# A nanobody against a PTS lactose/cellobiose transporter subunit IIA

The starting design is a 118-residue nanobody set against a mostly helical face of PTS lactose/cellobiose transporter subunit IIA from Erysipelotrichaceae. Every structure and binding effect here comes from computation, with nothing measured.

Target: MEALENVSFQIISYAGSAKAKCYEALQAVKAGDFEKAELLLKEGQELFIEAHKVHTQLIQKEANNEAVTPTLLLIHAEDQLMNAEISREYLLEIIALQKEVAQLKKEK

Starting nanobody: QVQLVESGGGLVRPGGSLRLSCAASGSISIIIMMGWYRQAPGKQRELVARILSDGFIEYADSVKGRFTISRDNAKNAVYLQMNSLKPEDTAVYYCNAGVFDGEVEEYWGQGTQVTVSS

Co-folded model of the target and the binder:
């Protein structure tokens, strides 16, 4: 497997996994398991960190005059990273709302 | 450990059709990509088509409009519908899968022969 393909697949894999963890956290919140949700969000954040580490290696190669020729696969990897980041931001807001709703339901 | 089992190769006349199938079995690791490569005698192995688990598809220019790749994620299987076959499509076709387990690992099938001849 060529190095750029490998990097592209790694970004896609980490970003996809991070997004999946954030969705699992939302499901845990809906089920009232806030401790599980916090663990899942932390796991998702760690996966985002890994995706960004791999992405940063590409940026550093270009800064060091090692040309990186874009491919459709790399462009796909970039859009999946952005998709996962945006999804996480919105899921955090939805989770906050779900926690507020759960609290209001406990009021007499 | 992932094993890839191909089927569907054979001999066909020009203009004919074949459908290749490949099923992955083994490890519970996430398969992020499945696809087909081919190697004709005296040539380097080349990508024919691949599909990612999120639906992203790539085709070689030489097969666009004639070949269609599809995937059944529940079965970890990939299919290649080959229409309007030409003698230059003659090659051994290899199933390929990329598996993510902290790193991307590639797995290859043993290959299936496709022969297009009058």

Numbering runs sequentially along each chain, with no antibody scheme. The nanobody's Met33 (CDR1), Arg50 and Leu52 (CDR2) gather around the target's Phe9, and Arg50 also forms a salt bridge with Glu5. Further along CDR2, Asp54 hydrogen-bonds to the target's His76, while Phe56 lies against Leu72, Leu73 and His76. From CDR3, Phe100 covers the target's Ser13 and Tyr14, and Val104 and Glu106 meet its N-terminal Met1.

Each mutant is built on, and compared with, the best design so far, which I call the reference.

## The CDR1 rim and the His76 patch

It would seem that I30W with D54T leaves predicted affinity far lower. The nanobody's Ile30 has no stable contact to lose, whereas Asp54 holds the target's His76, so suspicion falls on the loss of that carboxylate. The mutant cannot be placed reliably, however, and either mutation could be responsible.

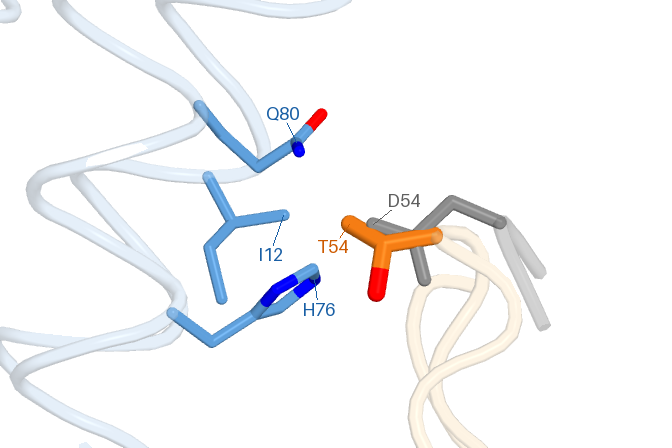
D54T laid onto the reference pose near Ile12, His76 and Gln80, with the old side chain gray, the new one orange and target residues blue. Only one of the repeated predictions is pictured each time, with dashes for its possible hydrogen bonds; only those that persist from model to model count as bonds in the text.

As long as I32G and F56Y are included, the binder is expected to track the reference closely. Tyr56 keeps the phenylalanine's contacts and adds hydrogen bonds to the backbone of the target's Leu72 and Leu73, while Gly32 gives up only glancing contacts. Around the target's Phe9, Leu52 lets go and Phe100 moves in. Gains and losses may cancel, and the reference stays.

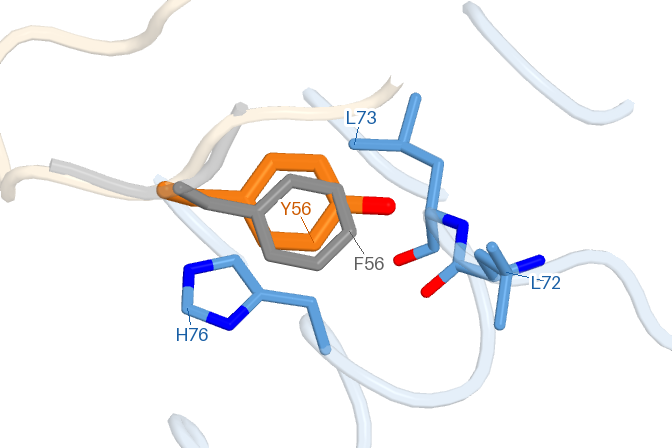
F56Y beside the target's Leu72, Leu73 and His76.

For I32T with G102L, the status is predicted affinity sharply diminished. In the reference, Ile32 only brushes the target's Phe9, Ile12 and Ser13, and Gly102 brushes Tyr14. Such light contacts do not explain why the mutant finds no dependable pose. Leucine might disturb the CDR3 turn, but that is a guess.

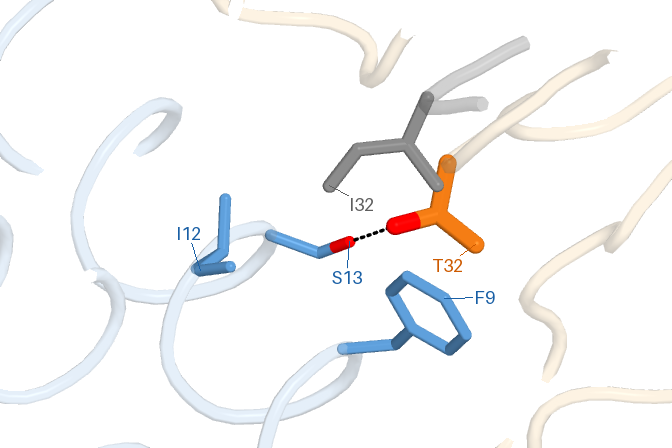
I32T near the target's Phe9, Ile12 and Ser13.

The modelled grip of the I32A, E106V mutant neither tightens nor loosens. Ala32 still grazes the target's Phe9 and Ser13. Val106 loses the glutamate's hydrogen bond to the backbone of Met1, and Val104 trades its own Met1 contact for a backbone hydrogen bond to Asn6. These links to the target's N-terminus look replaceable, though neither mutation is kept.

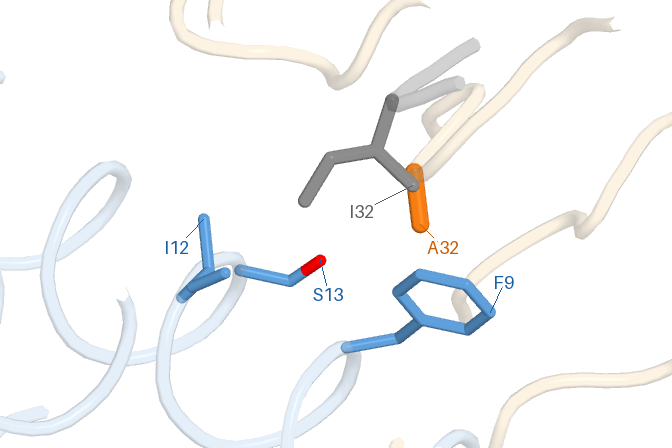
I32A near the target's Phe9, Ile12 and Ser13.

## The helix face from Phe9 to Ser17

I30W and G98L, when placed in the reference, shift predicted binding favorably. Neither position had a lasting contact before. Now Trp30 lies over the target's Ser13 and Gly16, where small residues leave room for a flat ring, and Leu98 reaches Met1 and Phe9, while Val104 and Glu106 stop resting against Met1. Newly buried surface probably accounts for the gain, though I cannot divide the credit. This mutant becomes the reference, and it makes D54T the likelier culprit in the earlier I30W pairing.

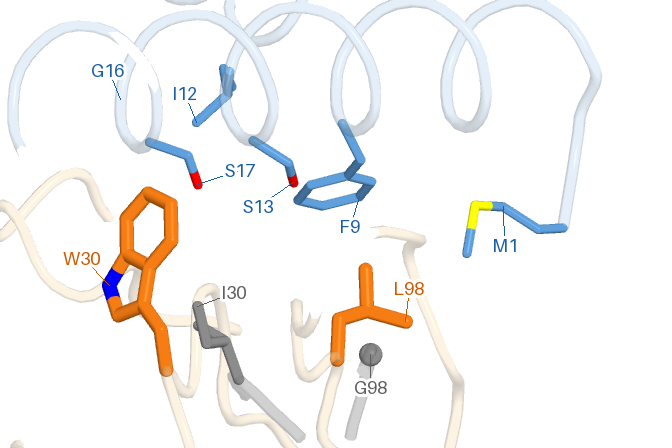
I30W and G98L with the target's Met1, Phe9, Ile12, Ser13, Gly16 and Ser17.

With D54G and F100W, it would seem that computed affinity ends up much lower. Glycine removes the side chain that bonds to the target's His76. Tryptophan puts a larger ring where Phe100 now fits against Ser13, Tyr14, Ser17 and Leu47, and may crowd them. No trustworthy pose emerges to separate these effects.

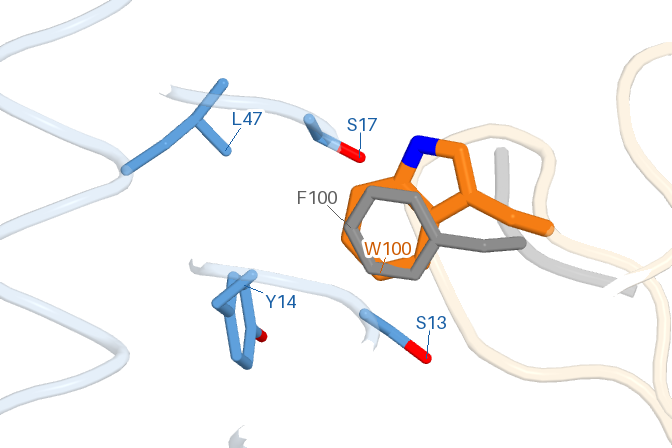
F100W with the target's Ser13, Tyr14, Ser17 and Leu47.

As long as it carries D54L and L98K, the binder is predicted to fall far short of the reference. Leucine cannot hydrogen-bond to the target's His76, and lysine brings a charge to the greasy contact with Met1 and Phe9. Both are plausible penalties, but the complex is too uncertain to show either.

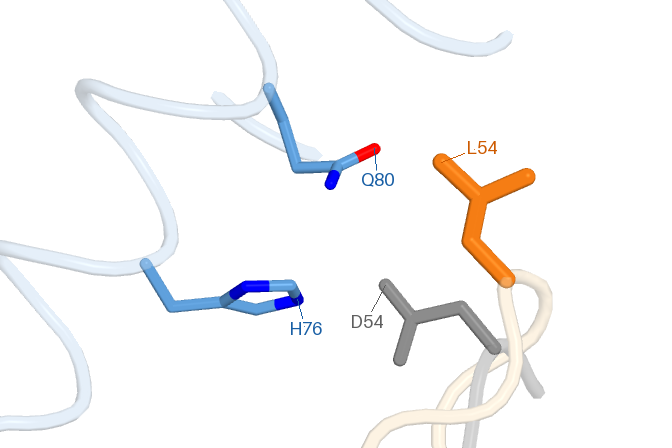
D54L near the target's His76 and Gln80.

The status of W30D with I32T is diminished affinity, as computed. Asp30 merely skims the target's Ser17, abandoning the tryptophan's cover of Ser13 and Gly16. Thr32 turns a close contact with Ser13 into a hydrogen bond, which apparently does not compensate. Since threonine is compatible with a pose here, G102L looks more suspect in the earlier I32T mutant.

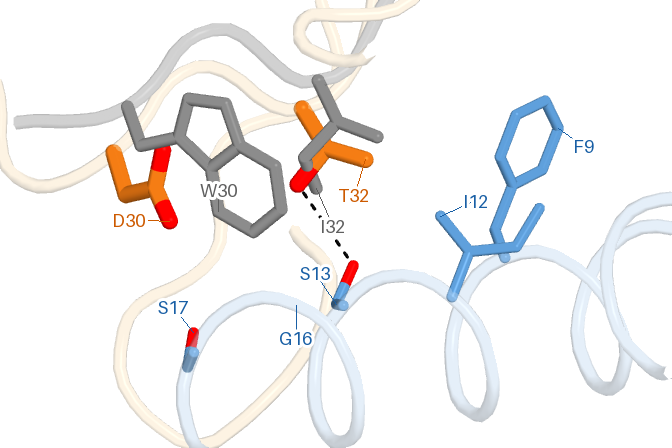
W30D and I32T with the target's Phe9, Ile12, Ser13, Gly16 and Ser17.

The grip of the I32V, V104L mutant is predicted to tighten. Val32 eases off the target's Ser13, keeping only light contact there and with Phe9 and Ile12. Leu104 retains the valine's contact with Gln10 and, being longer, also reaches Phe9. That extra hydrophobic contact is the natural explanation, although the mutations are not tested apart. Both go forward in the new reference.

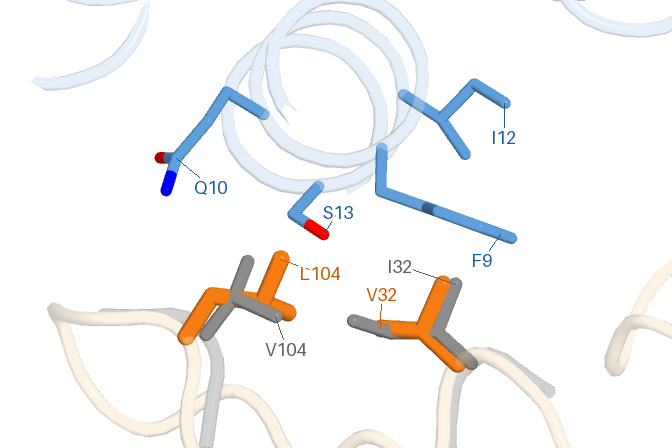
V104L and I32V with the target's Phe9, Gln10, Ile12 and Ser13.

Introducing D54P and F100I into the reference shifts modelled binding very unfavorably. Proline gives up the hydrogen bond to the target's His76 and constrains the CDR2 backbone, while isoleucine replaces the flat ring over Ser13, Tyr14 and Ser17 with a smaller, branched group. Either could explain the lack of a settled pose.

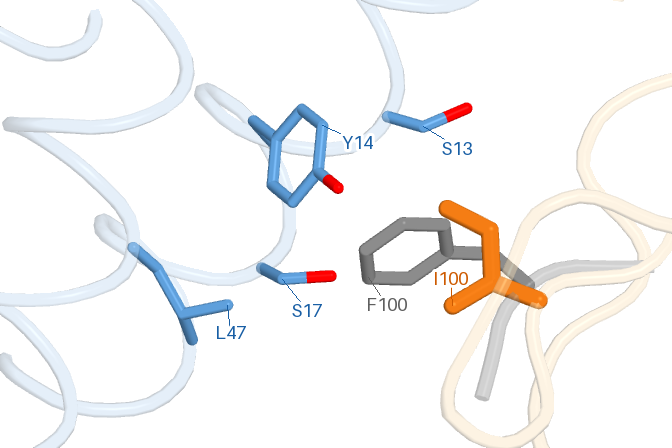
F100I laid onto the reference pose, with the target's Ser13, Tyr14, Ser17 and Leu47.

It would seem that W30I with E58N lowers predicted affinity. Back as isoleucine, position 30 leaves the target's Ser13 and Gly16 and just grazes Ser17, and Phe100 loses its own hold on Ser17. The nanobody's position 58 stays marginal, near the target's Leu73, with either side chain. I read this mainly as the cost of removing the indole.

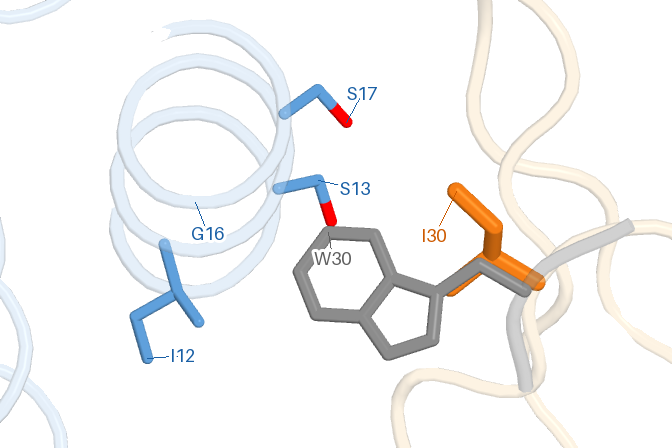
W30I with the target's Ile12, Ser13, Gly16 and Ser17.

## CDR2 and CDR3 across the two helices

With F56W and L98D included, the binder is expected to underperform the reference badly. Tryptophan may be too large for the spot against the target's Leu72, Leu73 and His76, where tyrosine fitted. Aspartate, like lysine before it, puts a charge beside Met1 and Phe9. Without a credible pose, both remain inferences.

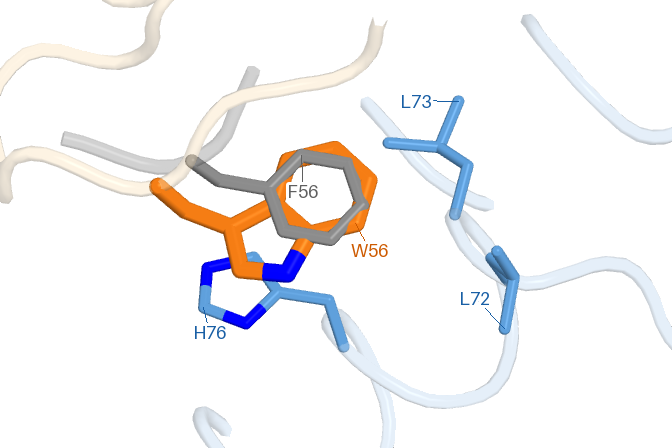
F56W beside the target's Leu72, Leu73 and His76.

For R50K with L52S, the status is a steep drop in predicted affinity. Lys50 preserves the salt bridge to the target's Glu5 but loses the arginine's contact with Phe9, and Ser52 no longer reaches Phe9 or Ile12 as leucine did. The charge pair is evidently not enough, and uncovering Phe9 probably does the damage.

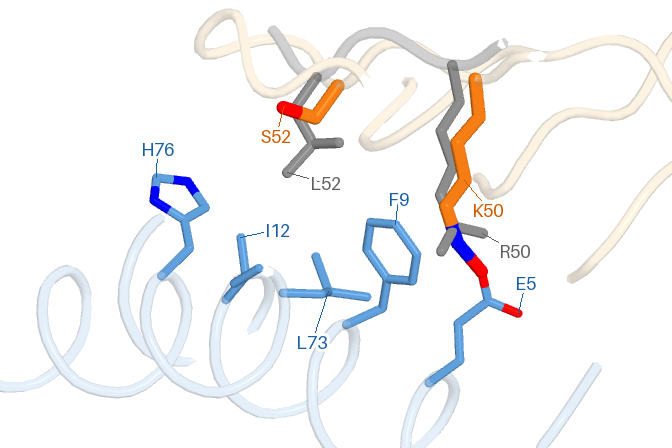
R50K and L52S with the target's Glu5, Phe9, Ile12, Leu73 and His76.

The computed grip of the L52S, F100L mutant loosens greatly, and its placement becomes unreliable. Serine again removes the hydrophobic side chain that meets the target's Phe9 and Ile12. Leucine keeps position 100 nonpolar but lacks the aromatic face that spans Ser13, Tyr14 and Ser17. With L52S already under suspicion, this says little about F100L alone.

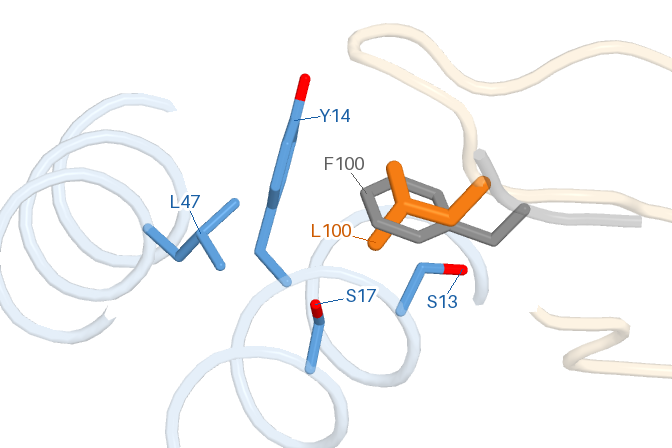
F100L with the target's Ser13, Tyr14, Ser17 and Leu47.

F56A and L104N, placed in the reference, give a large unfavorable shift in predicted binding. Ala56 leaves the target's Leu72 and Leu73 and scarcely reaches His76, and Leu52 slips off Ile12. Asn104 swaps the leucine's nonpolar contacts for hydrogen bonds to Ser13 and the backbone of Phe9, while Asp54 gains one to Gln80. These polar links seem poor payment for the buried surface lost.

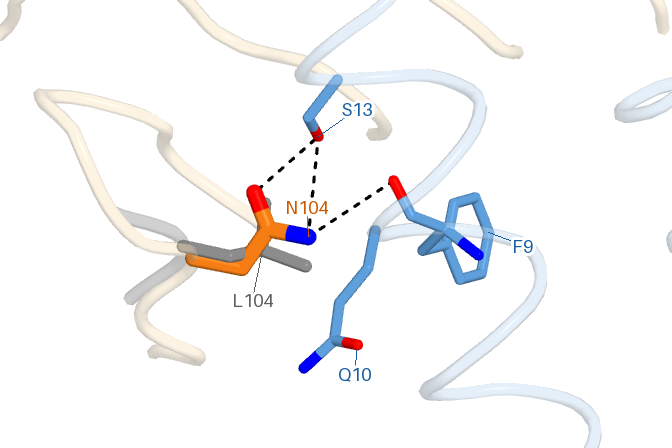
L104N with the target's Phe9, Gln10 and Ser13.

It would seem that D54T with E58N leaves modelled affinity far lower. Yet Thr54 still hydrogen-bonds to the target's His76 and adds contact with Gln80, Val32 settles against Ser13, and Asn58 loses only a faint touch on Leu73. The contacts do not explain the drop. E58N accompanied a smaller loss earlier, so I suspect that the charge or shape of Asp54 matters beyond its hydrogen bond.

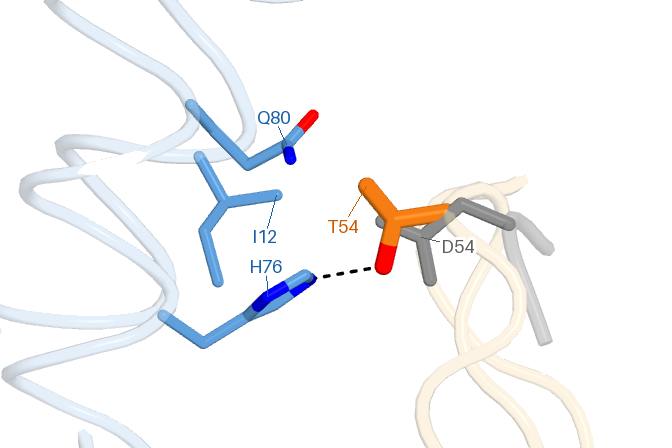
D54T with the target's Ile12, His76 and Gln80.

## Around Ser13, Tyr14 and Phe9

As long as W30F and G102R are present, the binder is predicted to trail the reference. Phe30 makes no persistent contact where tryptophan covered the target's Ser13 and Gly16, so an aromatic ring alone may not suffice. In the reference, the backbone of Gly102 hydrogen-bonds to the target's Tyr14, which Arg102 only brushes. Either loss could contribute.

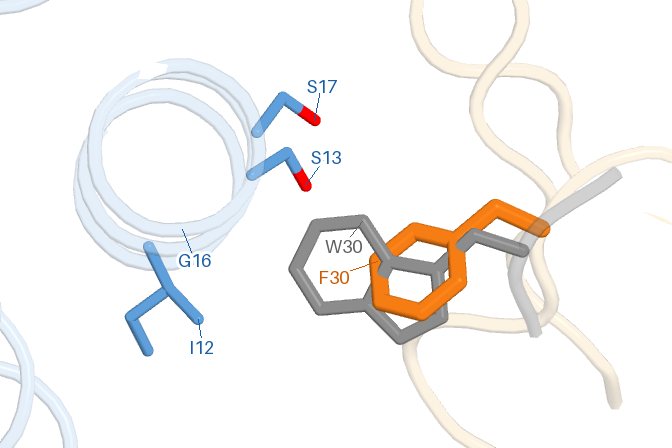
W30F with the target's Ile12, Ser13, Gly16 and Ser17.

The status of L52Y with L104F is greatly diminished affinity in the prediction. Both leucines lie against the target's Phe9, with Leu52 also touching Ile12 and Leu104 touching Gln10. Rigid, bulkier rings may overfill that space, though no convincing pose is available to confirm a clash.

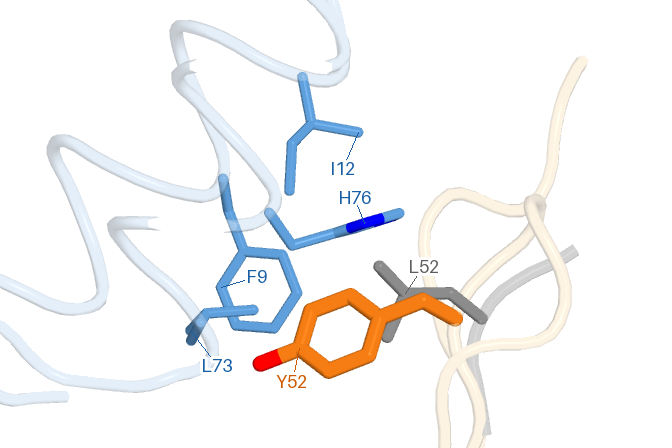
L52Y laid onto the reference pose, with the target's Phe9, Ile12, Leu73 and His76.

## What this target wants

The best design carries I30W, I32V, G98L and V104L. It is predicted to bind far better than the start, with moderate confidence in the modelled interface.

Final nanobody: QVQLVESGGGLVRPGGSLRLSCAASGSISWIVMMGWYRQAPGKQRELVARILSDGFIEYADSVKGRFTISRDNAKNAVYLQMNSLKPEDTAVYYCNALVFDGELEEYWGQGTQVTVSS

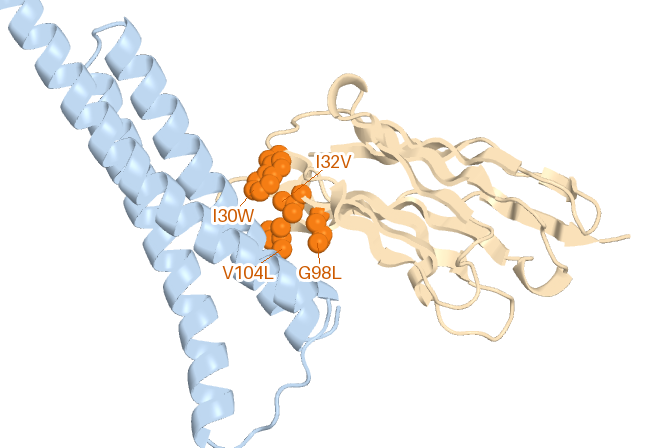
The whole final complex, with the target pale blue, the nanobody pale orange and side chains that differ from the start as orange spheres.

The predictions favor a close, mostly aliphatic collar around the target's Phe9, made of the nanobody's Met33, Leu52, Leu98 and Leu104, together with Arg50, which also pairs with Glu5. Further along that helix, they favor tryptophan at binder position 30 over Ser13 and Gly16, phenylalanine at 100 over Ser13, Tyr14 and Ser17, and glycine at 102 beside Tyr14. On the other helix, they favor aspartate at 54 facing His76, and phenylalanine or tyrosine at 56 against Leu72 and Leu73. Binder positions 32 and 106 look more forgiving.

The predictions argue against charge at 98, serine or tyrosine at 52, asparagine or phenylalanine at 104, a smaller residue at 30, replacing Asp54 or Phe100, and trading nonpolar contact for hydrogen bonds. Every mutant carries two mutations, so these preferences are inferred from pairs, and they are firmest where a pattern recurs, as at positions 30 and 54.